The surface covered by the binder, a nanobody, lay on a palmitoyl-protein hydrolase from Pancrustacea (possibly one domain of it). It combined helices and loops, with aromatic and aliphatic side chains beside basic ones. All structures and binding effects described here came from computation rather than experiment.

Target sequence: MRLAFDLLKSRIESIIAKEISNGIPAQRIVLGGFSQGGALALYAGLTGLYTLGGVIALSCWLPLHKEFNCSGKESVPVLQLHGDCDPVVPYRWGQLSSTTLKNSLRNHEFKTYEGLAHQSSKEELDDVKIFLSKVLKP

Starting nanobody: QVQLVETGGGLVQPGGSLKLSCAASGSSISDYFVGWYRQAPGKQRELVATMTPRGGTDSEDSVKGRFTISRDNAKNTVYLQMNSLKPEDTAVYYCNAVDLGFDPKEYWGQGTQVTVSS

Structure prediction before any mutation:
């Protein structure tokens, strides 16, 4: 699992580097994902080379809590979204991750969707749109 | 492998106090999230209190100010101090330890009964 996360983090950083070389500042880039992809988004976005405009973490957990160090990333906006009926990535793992992130970040939000399992919803997507409007203001 | 064993439950009068202990064996849980959950008859298991590896805590609103989670890493043990106990606190209390790494691992104890009755 760790090796796969590190390889994918490097690939994401190459993609981000290319966007930056094309003139898009890091603060205009938002990284997001669902489930393991959301865990990767938190890992890469908060421990990587660049200070991004935000991270969107859907139905996932924060990996590397023992080694987690977001020094220099404290102002990166992070939105977590999680259904309270999720049996695949238990809701309590999202809650535990939220507690860690809240203590490390200045701009952290954790939204709960009552009755939602390991899936996305219209209500979630509406909240993602609101978050994007806030972090990508002209 | 981690095994968790809860002790300290029992029968207590309303307004009384109990201290639950959760002894971990097999491996150190000093770097784990730890927590206490409870399950009353006919209800779902619910969060009572949690503690991050670095000592940050969170708890259910109904127990704030009355229950305190703590840990002693040297003894590999987690505690729940319960004060001002009420009949609605009657439940089986479970210890939980979670390693949120790249491959998350979660462990539960077998539970200890707390009964608050007059």
């Amino acid at each position: 699992m760790r090796l796969a996360f590190d390889l994918l983090k490097s690939r994401i950083e190459s993609i981000i580097a290319k966007e930056i070389s094309n003139g898009i500042p890091a603060q205009r880039i938002v990284l997001g994902g669902f489930s393991q992809g959301g865990a990767l988004a938190l890992y890469a976005g908060l421990t990587g080379l660049y200070t991004l405009g935000g991270v969107i973490a859907l139905s996932c957990w924060l990996p590397l809590h023992k080694e987690f160090n977001c020094s220099g990333k404290e102002s990166v906006p992070v939105l977590q979204l999680h259904g309270d009926c999720d049996p695949v990535v238990p809701y309590r793992w999202g809650q535990l991750s939220s507690t860690t992130l809240k203590n490390s970040l200045r701009n952290h939000e954790f939204k709960t969707y009552e009755g939602l399992a390991h899936q996305s919803s219209k209500e979630e997507l509406d909240d993602v749109k609101i978050f994007l409007s806030k972090v990508l203001k002209p | 492998q981690v095994q968790l064993v809860e002790t300290g439950g029992g029968l207590v009068q309303p307004g009384g106090s109990l201290k639950l202990s959760c002894a971990a064996s097999g491996s150190s849980i000093s770097d784990y999230f730890v927590g206490w959950y409870r399950q009353a008859p006919g209800k779902q298991r619910e969060l009572v209190a949690t503690m991050t590896p670095r000592g940050g805590t969170d708890s259910e609103d109904s127990v704030k100010g009355r229950f305190t989670i703590s840990r002693d890493n040297a003894k590999n043990t987690v505690y729940l101090q319960m004060n001002s106990l009420k009949p609605e606190d009657t439940a089986v209390y479970y210890c939980n330890a979670v390693d949120l790494g790249f491959d998350p691992k979660e462990y539960w104890g077998q539970g200890t009964q707390v009964t608050v009755s007059s």

Residues were numbered sequentially along each chain, not by an antibody scheme, and all mutations were in the binder. Initially, the binder's Leu100 (CDR3) lay against the target's Trp61, His65 and Trp93, and its Phe33 (CDR1) against the target's His65 and Leu96. Its Glu106 (CDR3) formed a salt bridge with target Arg92, which framework residues Tyr37 and Trp108 also contacted.

In trial 1, Tyr32Phe+Phe102Glu improved predicted binding and became the best design so far. Position 32 (CDR1) went from grazing target His65 to having no steady contact. In CDR3, Phe102 had rested against the target's Met1, Arg2, Phe5, Tyr43, Pro63 and Leu64. Glu102 instead met Leu3, Ala4, Phe5 and Leu64, hydrogen-bonding to the backbone of Ala4 and Phe5. A carboxylate may suit exposed backbone amides there, although neither mutation was tested alone.

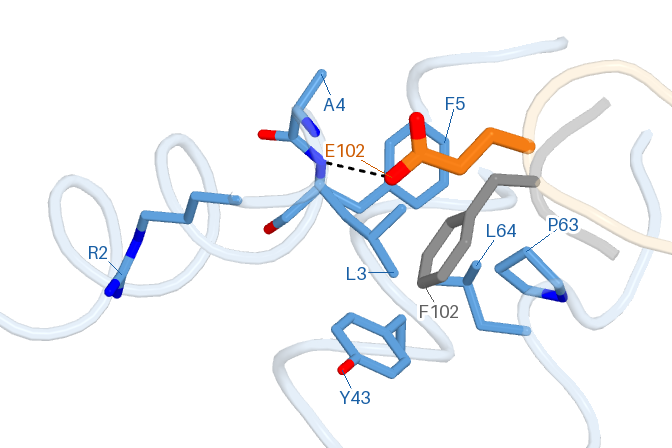
Phe102Glu near target Arg2, Ala4, Phe5 and Leu64, with the old side chain gray, the new one orange and target residues blue. Throughout, dashed lines are the polar contacts of just the one model drawn; the text counts only contacts that most of the models share.

Trial 2, Glu102Met+Pro104Trp, was predicted to bind much more weakly and could not be placed reliably on the target. Methionine could not reproduce the glutamate's hydrogen bonds, and tryptophan may have been too bulky where Pro104 (CDR3) had met the target's Trp61 and Trp93.

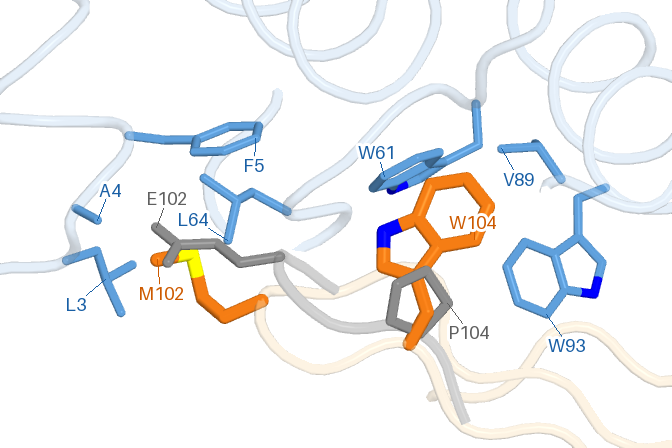
Glu102Met+Pro104Trp overlaid on the earlier pose, near target Ala4, Phe5, Trp61 and Trp93.

With Gly56Val+Pro104Asn in trial 3, predicted binding was improved, and both mutations were carried forward. Val56 (CDR2) rested against target Asn103, which glycine had scarcely reached, while Asn104 kept the contacts with both target tryptophans. Binder Asp99 gained a salt bridge to target Lys66, and binder Leu100 a backbone hydrogen bond to target His65. Binder Gly101 lost its bond to target Trp61, and Glu102 left target Phe5. The valine's added surface plausibly helped, but its effect was not isolated.

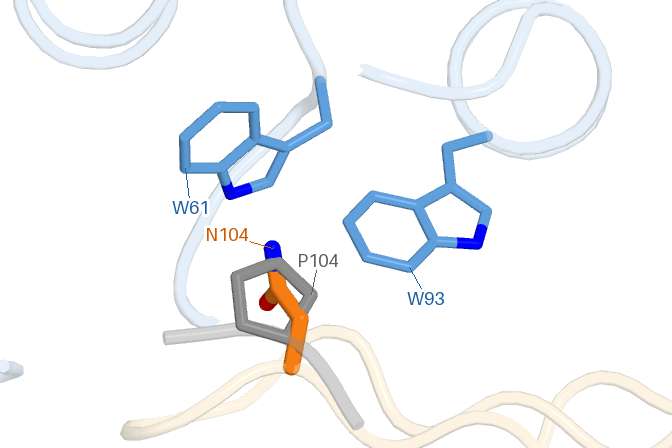
Pro104Asn beside target Trp61 and Trp93.

Trial 4 tested Asn104His, which reduced predicted binding. Histidine still touched both target tryptophans and added a hydrogen bond to Trp61, and binder Asp58 gained a salt bridge to target Lys102. However, the recently acquired bond between the backbones of binder Leu100 and target His65 disappeared. The larger ring may have displaced CDR3, at a cost exceeding the gains.

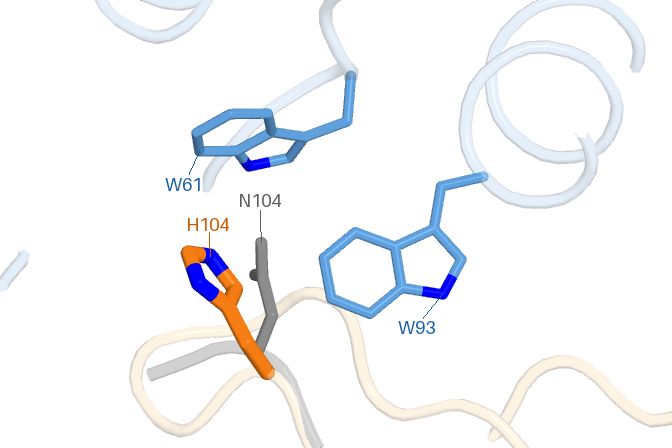
Asn104His beside target Trp61 and Trp93.

Phe33Trp+Gly101Asn, in trial 5, sharply reduced predicted binding and yielded no dependable model of the complex. Tryptophan enlarged the ring lying against the target's His65 and Leu96, while asparagine added a side chain where Gly101 (CDR3) had only brushed the target's Leu64 and His65. Either could have caused crowding.

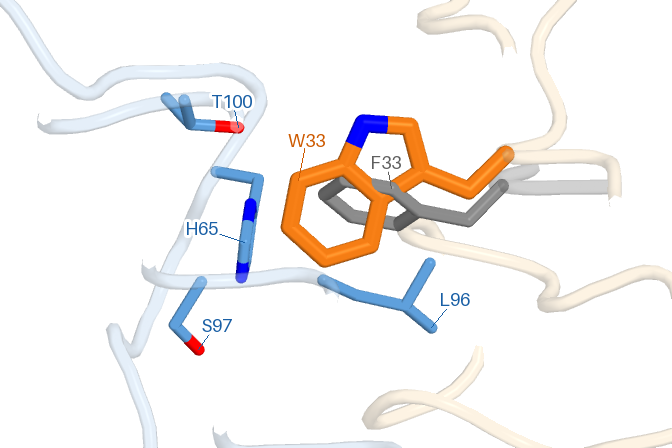
Phe33Trp among target His65, Leu96, Ser97 and Thr100.

Trial 6, Phe33His+Gly101Asn, was also predicted to bind far more weakly, with its position on the target uncertain. Histidine offered target Leu96 a smaller, more polar ring. Because both variants shared Gly101Asn, neither revealed how well position 33 tolerated its replacement.

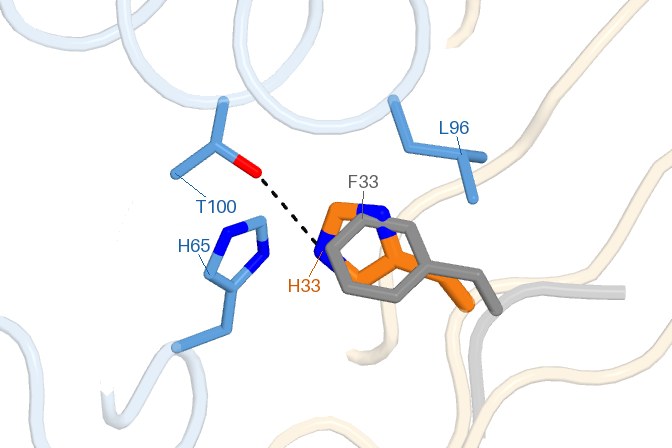
Phe33His near target His65, Leu96 and Thr100.

After Asn104Pro+Glu106Asp in trial 7, predicted binding was essentially unchanged, and the trial 3 design was retained. Proline contacted the same target tryptophans as asparagine. Asp106 preserved the salt bridge to target Arg92 and a hydrogen bond to target Trp93, though the shorter side chain no longer lay along the arginine. Other contacts were traded: binder Asp31 replaced Asp99 as the salt-bridge partner of target Lys66, for example. Keeping the negative charge probably mattered more than the exact length.

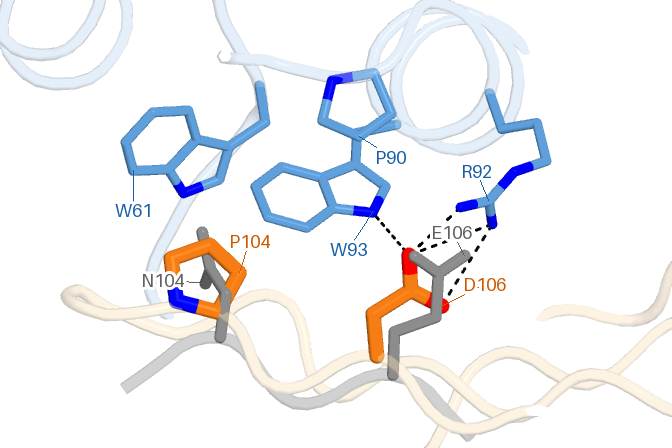
Asn104Pro+Glu106Asp near target Trp61, Pro90, Arg92 and Trp93.

In trial 8, Pro53Asn+Glu106Ser caused a large fall in predicted binding, leaving no trustworthy binding arrangement. Serine could not form the salt bridge with target Arg92, and asparagine replaced a rigid CDR2 ring that had touched target His65. Their contributions could not be separated.

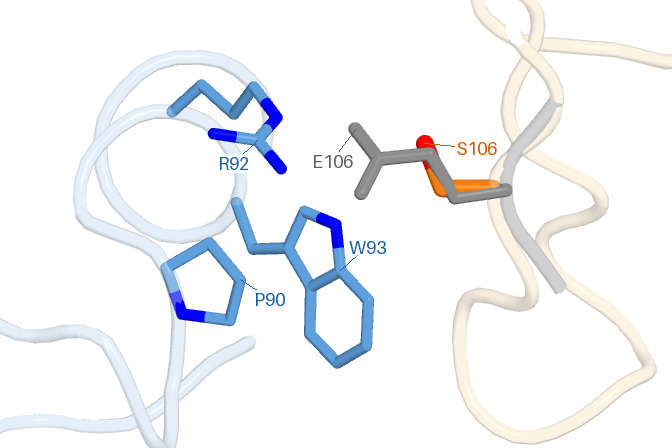
Glu106Ser superimposed on the earlier pose, near target Pro90, Arg92 and Trp93.

Phe33Pro, in trial 9, was predicted to bind much more weakly, and its placement was unresolved. Proline removed the aromatic face presented to the target's His65 and Leu96, and may also have distorted the binder's backbone.

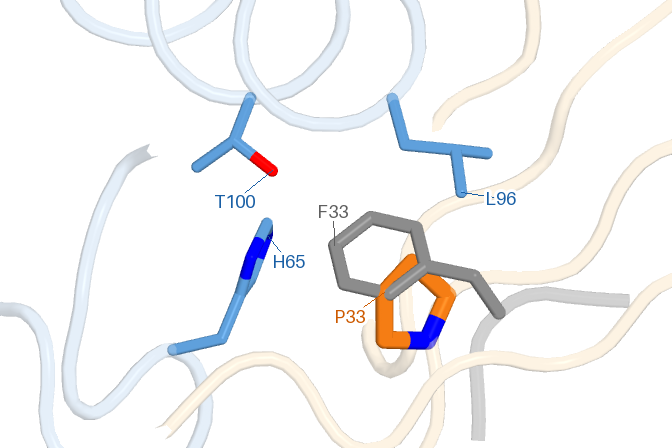
Phe33Pro near target His65, Leu96 and Thr100.

Trial 10 introduced Phe33Tyr, which was predicted to bind more tightly and became the best design so far. Tyrosine retained the contacts with the target's His65 and Leu96 and added a hydrogen bond to Thr100, suggesting that its hydroxyl reached a polar partner without disturbing the ring's fit. Elsewhere, binder Arg54 bonded to the backbone of target Phe68, and binder Glu102 formed a salt bridge with target Arg2. The backbone of binder Gly101 gained a bond to target His65, as Leu100 lost its bond to that residue's backbone.

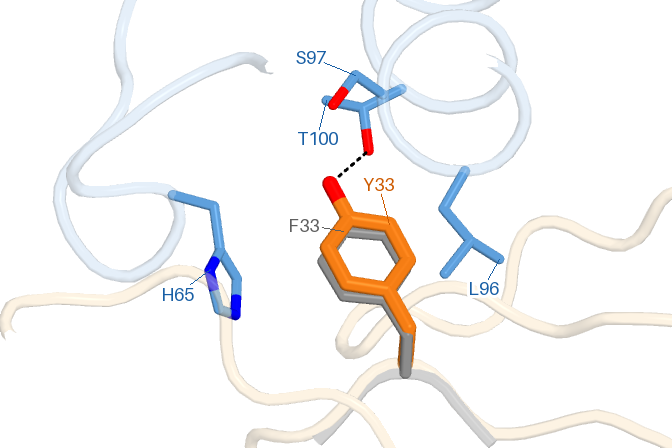
Phe33Tyr among target His65, Leu96, Ser97 and Thr100.

For Asp31Ala+Thr52Gln in trial 11, predicted binding was greatly reduced. Ala31 (CDR1) kept the backbone hydrogen bond to target His65 and the contact with Lys66, but removed a negative charge beside that lysine. Gln52 (CDR2) still touched target Thr99 and added a bond to its backbone. Meanwhile, binder Val56 lost the target's Thr99 and Asn103, and the trial 10 exchange of bonds to His65 was reversed. The longer glutamine may have pushed CDR2 away, though the contacts did not fully explain so large a loss.

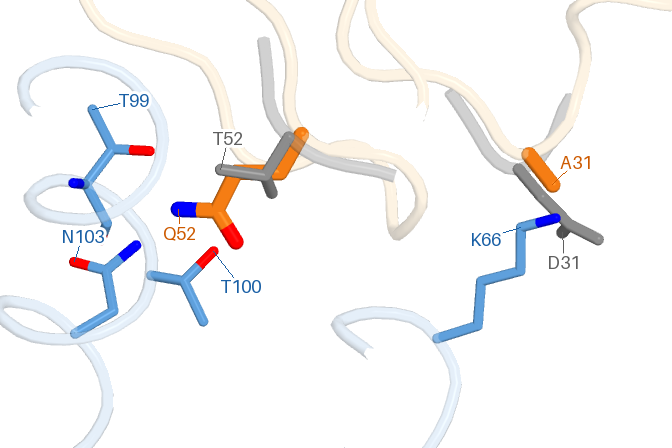
Asp31Ala+Thr52Gln near target Lys66, Thr99, Thr100 and Asn103.

Trial 12, Asp31Lys+Arg54Phe, was predicted to bind far more weakly and gave no credible complex. Lys31 would have brought positive charge next to target Lys66, while phenylalanine in CDR2 lacked the arginine's ability to hydrogen-bond through its side chain to the target's Phe68 backbone.

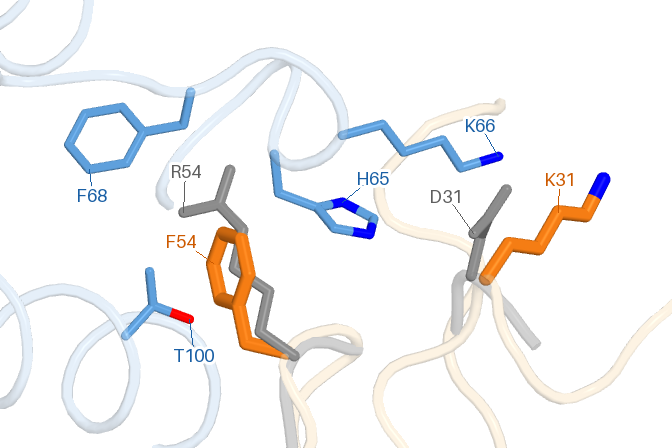
Asp31Lys+Arg54Phe overlaid on the earlier pose, near target His65, Lys66 and Phe68.

Thr52His+Gly101Ala, in trial 13, markedly reduced predicted binding, and no reliable orientation emerged. Both mutations added bulk, one against target Thr99 and the other where the glycine backbone had bonded to target His65.

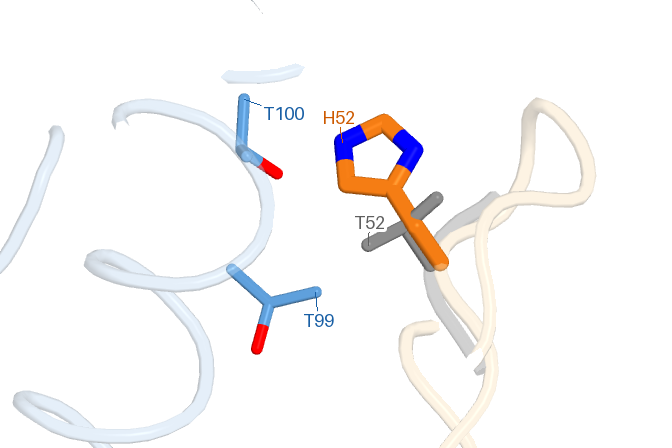
Thr52His superimposed on the earlier pose, near target Thr99 and Thr100.

In trial 14, Gly101Leu alone lowered predicted binding steeply, again without a dependable placement. Together with the asparagine and alanine variants, this suggested that the position beside target His65 had little room for a side chain, or needed a backbone shape favored by glycine.

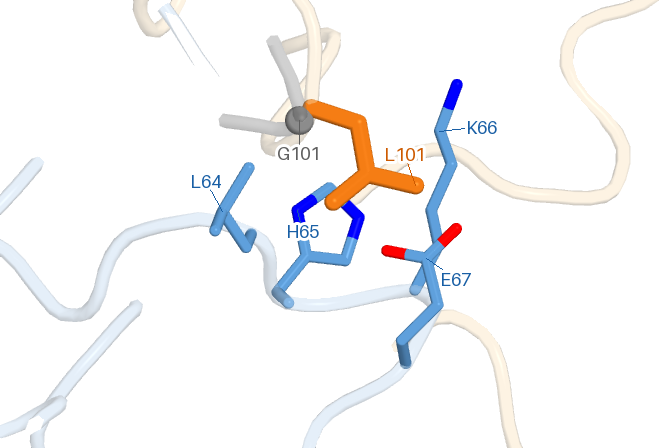
Gly101Leu overlaid on the earlier pose, near target Leu64, His65, Lys66 and Glu67.

Trial 15, Tyr33Phe+Glu106Asp, was predicted to bind more weakly. Phe33 touched only target Leu96, losing His65 and the hydrogen bond to Thr100, whereas Asp106 kept its polar contacts with the target's Arg92 and Trp93. Among other shifts, binder Glu102 lost its salt bridge to target Arg2. Given trials 7 and 10, removal of the hydroxyl was the likelier cause.

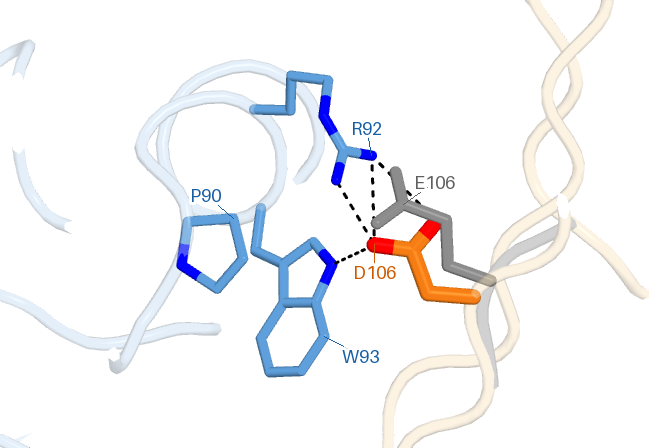
Glu106Asp beside target Pro90, Arg92 and Trp93.

The best design overall was that of trial 10, Tyr32Phe+Phe33Tyr+Gly56Val+Phe102Glu+Pro104Asn. Its interface was modelled with confidence, and it was predicted to bind much more tightly than the starting nanobody.

Final nanobody: QVQLVETGGGLVQPGGSLKLSCAASGSSISDFYVGWYRQAPGKQRELVATMTPRGVTDSEDSVKGRFTISRDNAKNTVYLQMNSLKPEDTAVYYCNAVDLGEDNKEYWGQGTQVTVSS

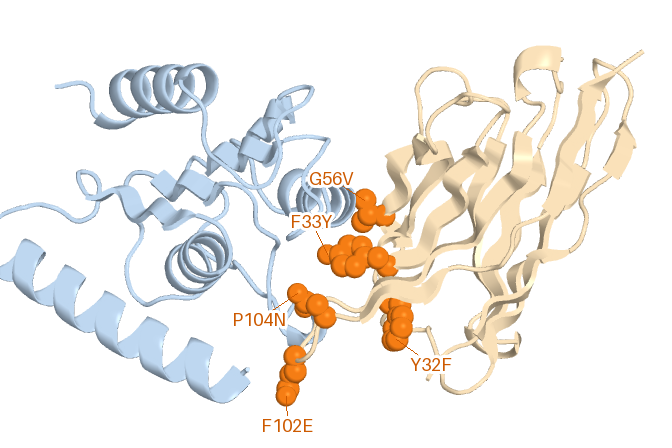
The final complex, with the target pale blue, the binder pale orange and side chains differing from the start as orange spheres.

The predictions favored a binder that covered the target's Trp61, His65, Trp93 and Leu96 with nonpolar surface and met its basic residues with acids. Binder Leu100 and Val98, never varied, supplied much of that surface. Position 33 did best as tyrosine, bridging the target's His65, Leu96 and Thr100, and position 101 as glycine. The favored designs had an acid at 106 for target Arg92, glutamate at 102 near target Arg2, and aspartates at 31 and 99 near target Lys66. They also had compact side chains at 104 (asparagine or proline) and 52 (threonine), with valine at 56 against the target's Thr99 and Asn103. The predictions argued against proline at 33, a side chain at 101 and larger rings at 104. Less certainly, since the evidence came from paired mutations, they disfavored enlarging 52, removing the acid at 31, 102 or 106, and replacing Pro53 or Arg54.